Researcher: The target is a thioesterase domain-containing protein from Pseudomonadota: MTKFDALALAGRDIFTRDLGIEVVEAGLGRAVTRVRVEARHVNFNGVCHGGLTFTLADAAFGYACNSRGVMSAGIDVHMMYNTAARVGDILTATAVEIARSAKLSNYRIDVIRADGTLIAGMSGTAFITGKPVAI

The starting nanobody, numbered sequentially, is: QVQLVESGGGLVQPGGSLRLSCAASGRISKYLIVNWVRQPPGKGLEWVSGIWWDEDWPTYADSVEGRFTIIRDNDKKMVYLQMTSLKTEDTAVYYCAKGIPHRGKLLLDYEGQGTQVTVSS

Modeller: All structures and binding effects here are computed predictions, not measurements.

Researcher: The first trial is W52->T/D54->Y, in the binder's CDR2. Where does it stand relative to the start?

Modeller: The start has no reliable placement on the target, so its contacts are unknown. The variant is predicted to fall behind and is also unplaced. The start remains the working design.

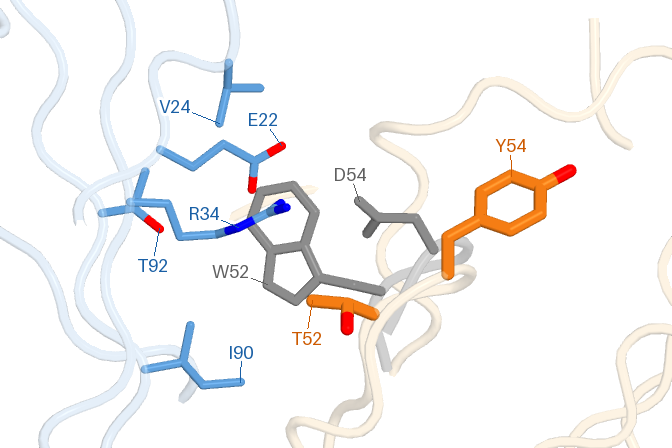
W52->T/D54->Y near target E22, V24 and R34, with old side chains gray, new ones orange and target residues blue. Dashes in these pictures mark polar contacts in a single prediction; the discussion ignores those that don't recur across predictions.

Researcher: Does D54->W/I100->L/P101->L weaken or strengthen the association?

Modeller: It is predicted to weaken it. Adding hydrophobic bulk across CDR2 and CDR3 produces no dependable pose.

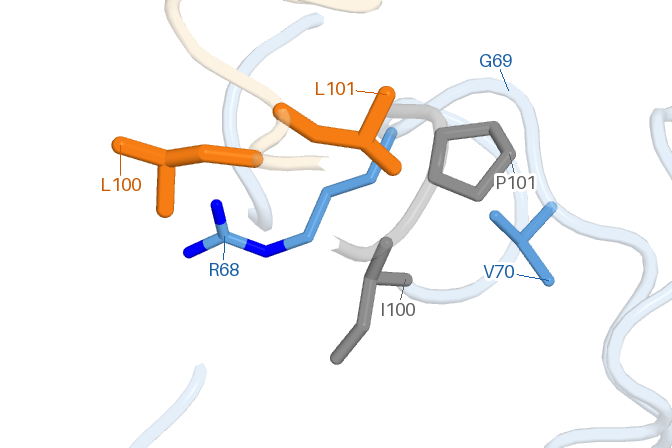
I100->L/P101->L near target R68, G69 and V70, with the old binder laid onto the new pose.

Researcher: How does Y31->K/I100->V affect recognition of the target?

Modeller: Predicted recognition suffers. CDR1 gains a positive charge and a CDR3 side chain shrinks, but the docking stays too uncertain to suggest a cause.

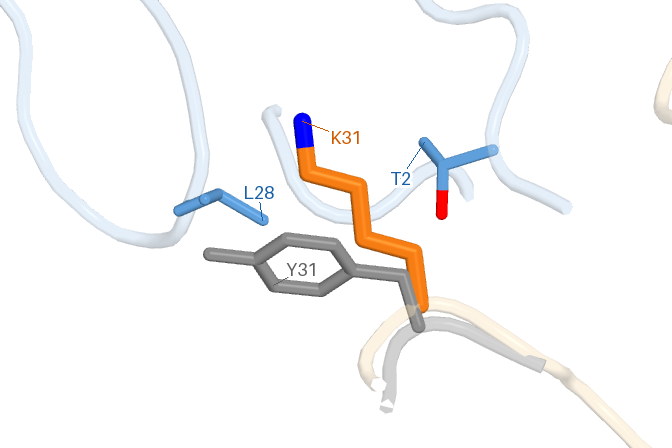
Y31->K near target T2 and L28, with the old binder laid onto the new pose.

Researcher: What does Y31->Q/W57->Y/R103->Q, spanning all three CDRs, do to complex formation?

Modeller: Complex formation is predicted to be disfavoured. Two neutral amides and a smaller aromatic leave the binding mode unresolved.

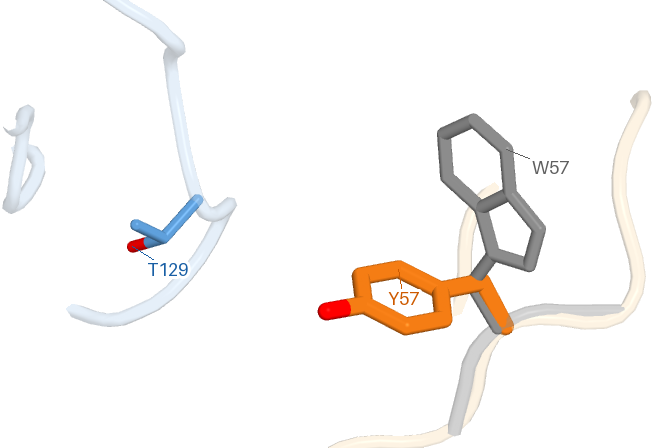
W57->Y near target T129, with the old binder superimposed on the new pose.

Researcher: Categorise Y31->H/W52->F/H102->F: affinity-enhancing, affinity-reducing or neutral.

Modeller: Affinity-reducing, by prediction. Each mutation exchanges one aromatic side chain for another, and no trustworthy interface emerges.

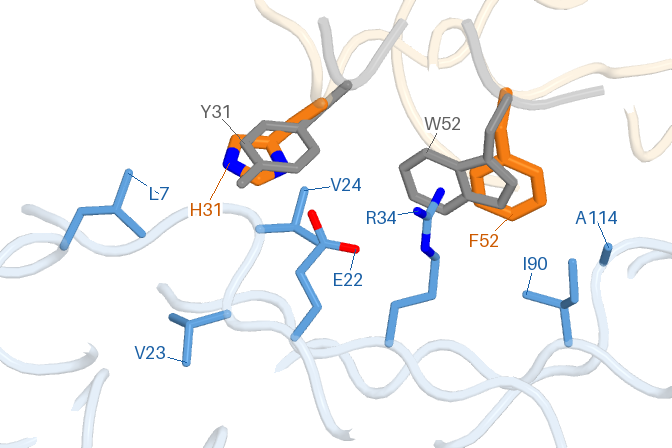
Y31->H/W52->F near target E22, V24, R34 and I90.

Researcher: How would you classify D54->V/I100->L/R103->W?

Modeller: As reducing predicted affinity. Two charged loop residues become hydrophobic, yet the binder still finds no definite site.

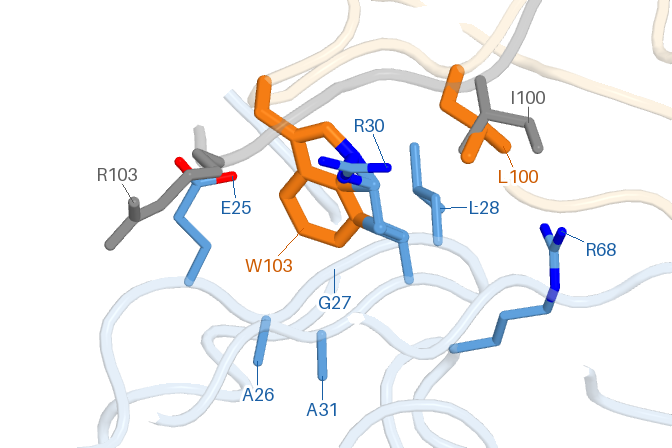
I100->L/R103->W near target E25, L28 and R30, with the old binder laid onto the new pose.

Researcher: Where does Y31->H/W57->F/R103->A stand against the working design?

Modeller: Behind it in predicted binding. All three side chains get smaller, and there are no reliable contacts to explain the result.

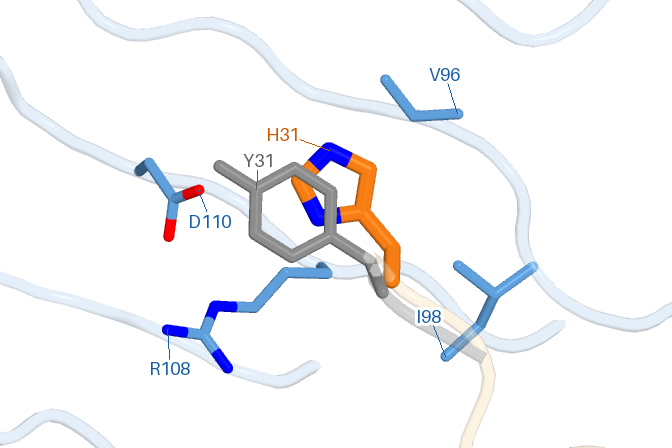
Y31->H near target V96, I98, R108 and D110, with the old binder superimposed on the new pose.

Researcher: Does I100->Y/P101->T weaken or strengthen the association?

Modeller: It weakens the modelled association. CDR3 gains two hydroxyls and loses proline's backbone constraint, while the placement remains doubtful.

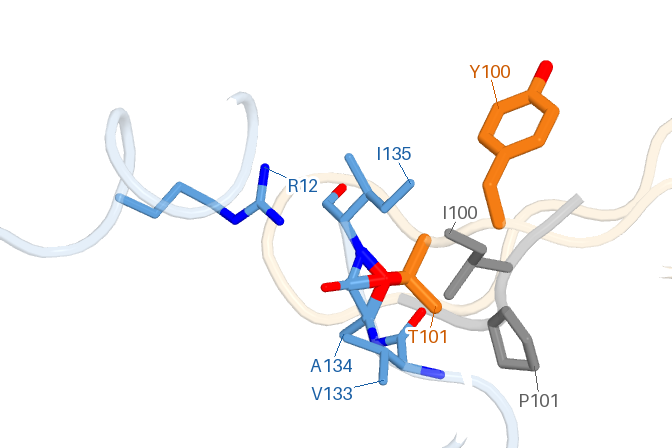
I100->Y/P101->T near target R12, V133 and I135, with the old binder laid onto the new pose.

Researcher: What is the effect of W52->E/E55->Q on recognition?

Modeller: Recognition is expected to suffer. CDR2 loses a large ring and has a negative charge relocated, without settling on the target. The start is still the working design.

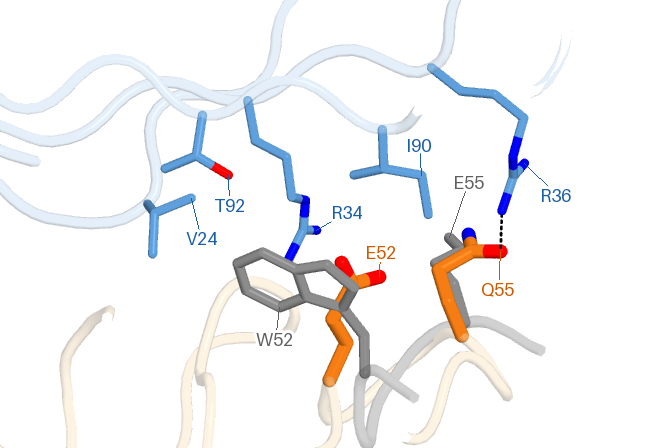
W52->E/E55->Q near target V24, R34, R36 and I90.

Researcher: Predict the outcome of Y31->H/V34->I/E55->K on complex formation.

Modeller: Complex formation is predicted to be strongly favoured, and this becomes the working design. The binder now sits in a defined pose against the target's strands. Its H31 rests on target V24 and hydrogen-bonds to that residue's backbone. Binder K55 forms a salt bridge with target E22 and lies against target R34, despite their like charges. Binder I34 makes no lasting target contact.

The charge reversal plausibly turns repulsion from target E22 into attraction. Still, no mutation is isolated, and H31 also appears in two losing variants, so it does not guarantee a gain.

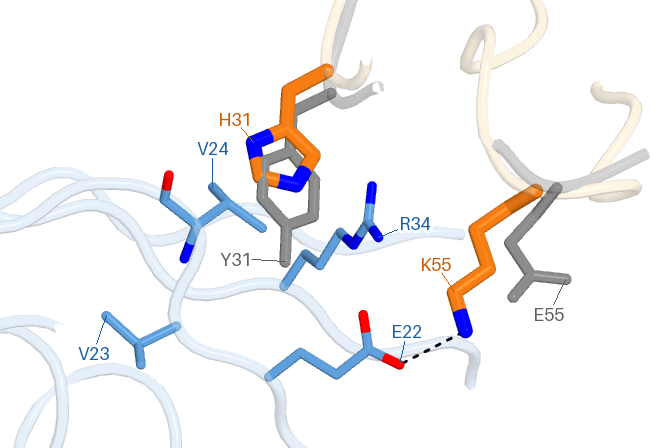
Y31->H/E55->K near target E22, V23, V24 and R34.

Researcher: Categorise K55->D/W57->L/G104->Y by its effect on affinity.

Modeller: Beforehand, binder K55 pairs with target E22, W57 covers target R34, V35, R36 and I90, and G104 shares a backbone hydrogen bond with target G116. The variant is predicted to be strongly affinity-reducing and is dropped. It no longer has a reliable pose. Aspartate may repel target E22, leucine offers less surface than tryptophan, and tyrosine may restrict CDR3, but their shares cannot be separated.

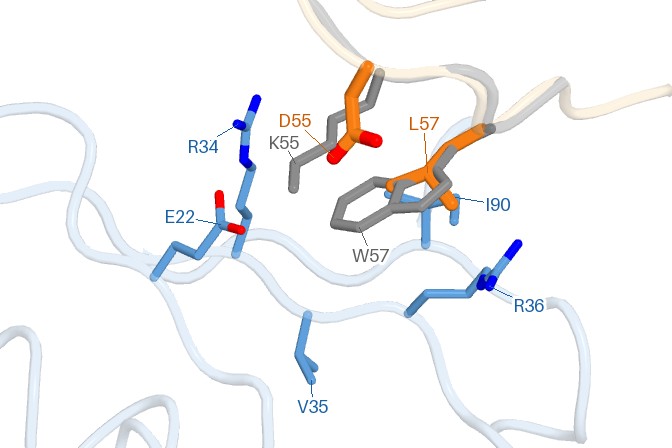
K55->D/W57->L near target E22, R34, R36 and I90, with the variant laid onto the earlier design's pose.

Researcher: Classify H102->F/D109->E, in CDR3, as enhancing, reducing or neutral.

Modeller: Binder H102 leans on target I112, while D109 has no persistent target contact. The pair is predicted to be strongly affinity-enhancing, and both mutations join the working design.

Neither new side chain steadily touches the target. Instead, the pose shifts: binder P101 leaves target D115 and G116 for T92 and I112, binder L106 also reaches target I112, and binder I100 loses target T92. The gain may be indirect, with CDR3 seating its nonpolar side chains better on the strands. The contacts do not reveal which mutation is responsible.

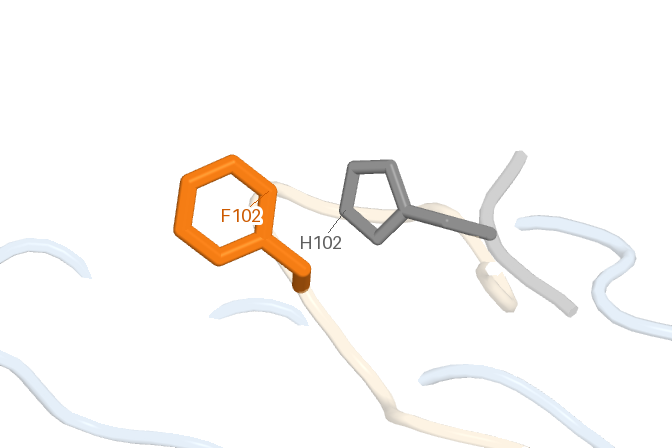
H102->F, with the old binder laid onto the new pose and no target residue close enough to draw.

Researcher: Where does H31->Y/N35->P/L106->Y stand relative to the working design?

Modeller: Binder H31 bonds to the target's V24 backbone, N35 grazes target A114, and L106 rests on target I112. The variant falls far behind in predicted binding and is not kept.

Y31 touches target V24 and R34 but lacks the backbone bond, and P35 makes no steady contact. Y106 hydrogen-bonds to target T92 and meets I112 and A114, while binder P101 loses target I112. The new bond may not repay those losses, and proline could distort the binder's strand.

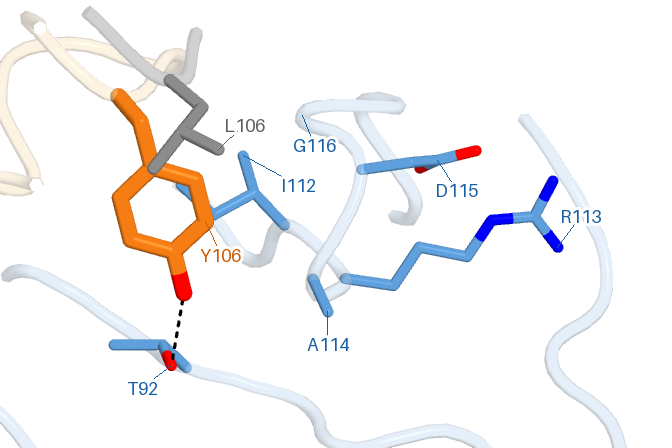
L106->Y near target T92, I112 and A114.

Researcher: Does D54->T/R103->S/L106->Y weaken or strengthen the association?

Modeller: Binder D54 forms a salt bridge with target R34, R103 brushes target D110, and L106 contacts target I112. The predicted association weakens greatly, so the working design stays. The variant cannot be placed reliably. Removing the acid may leave target R34 uncompensated beside binder K55. Y106 is also suspect, having appeared in two large losses, though never alone.

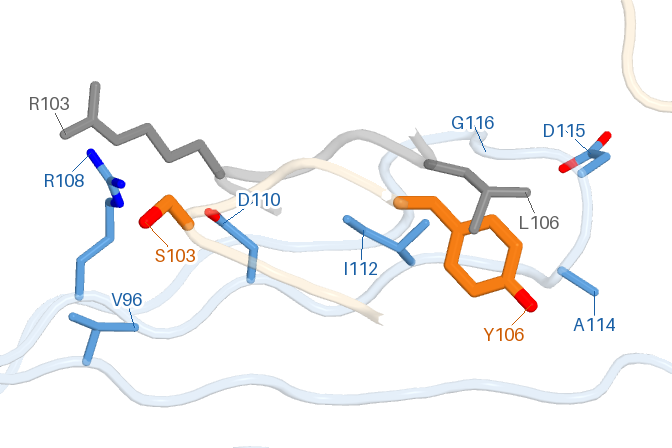
R103->S/L106->Y near target R108, D110, I112 and A114.

Researcher: How does H31->V/T59->V affect recognition?

Modeller: Binder H31 holds target V24 through packing and a hydrogen bond, and T59 lies against target I90 and A114. Predicted recognition suffers greatly, and the variant is set aside.

V59 keeps the same partners. V31 still touches target V24, but its side chain cannot hydrogen-bond. That missing bond is a likely cause, consistent with the tyrosine variant, although losing the hydroxyl at 59 may also matter.

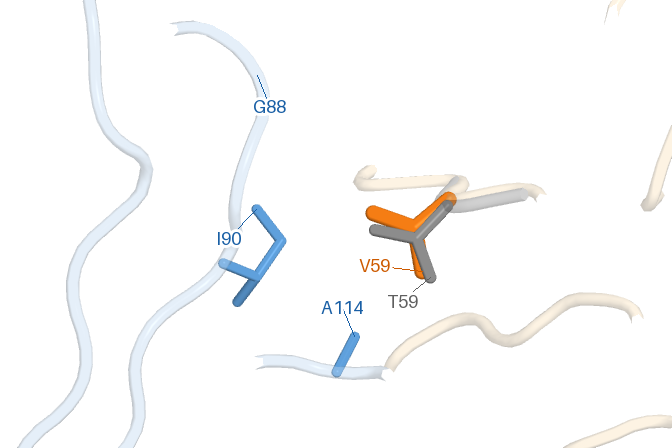
T59->V near target G88, I90 and A114.

Researcher: Which design is best overall?

Modeller: The one carrying Y31->H/V34->I/E55->K/H102->F/D109->E, with a confidently modelled interface and far better predicted binding than the start: QVQLVESGGGLVQPGGSLRLSCAASGRISKHLIINWVRQPPGKGLEWVSGIWWDKDWPTYADSVEGRFTIIRDNDKKMVYLQMTSLKTEDTAVYYCAKGIPFRGKLLLEYEGQGTQVTVSS

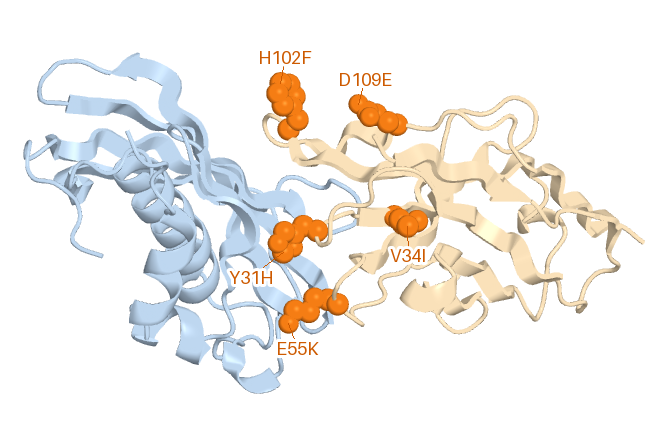
The final complex, with the target pale blue, the binder pale orange and side chains that differ from the start as orange spheres.

Researcher: What does this target want from a binder?

Modeller: The predictions favour histidine at binder position 31, bonding to the target's V24 backbone, and complementary charges in CDR2: an acid at 54 for target R34 and lysine at 55 for target E22.

Broad aromatic surfaces surround these, with binder W52 on target V24 and R34, W57 across target R34 to R36 and I90, and framework W47 on target A114 and D115. Binder T59 spans target I90 and A114.

In CDR3, the favoured pose puts nonpolar P101 and L106 on target I112 and lets the G104 backbone hydrogen-bond to target D110. F102 and E109 are best kept together, although neither makes steady contact.

The predictions argue against losing the hydrogen bond at 31, an acid at 55, shrinking W52 or W57, proline at 35, and tyrosine at 104 or 106. Since every trial combines mutations, each single-position preference remains an inference.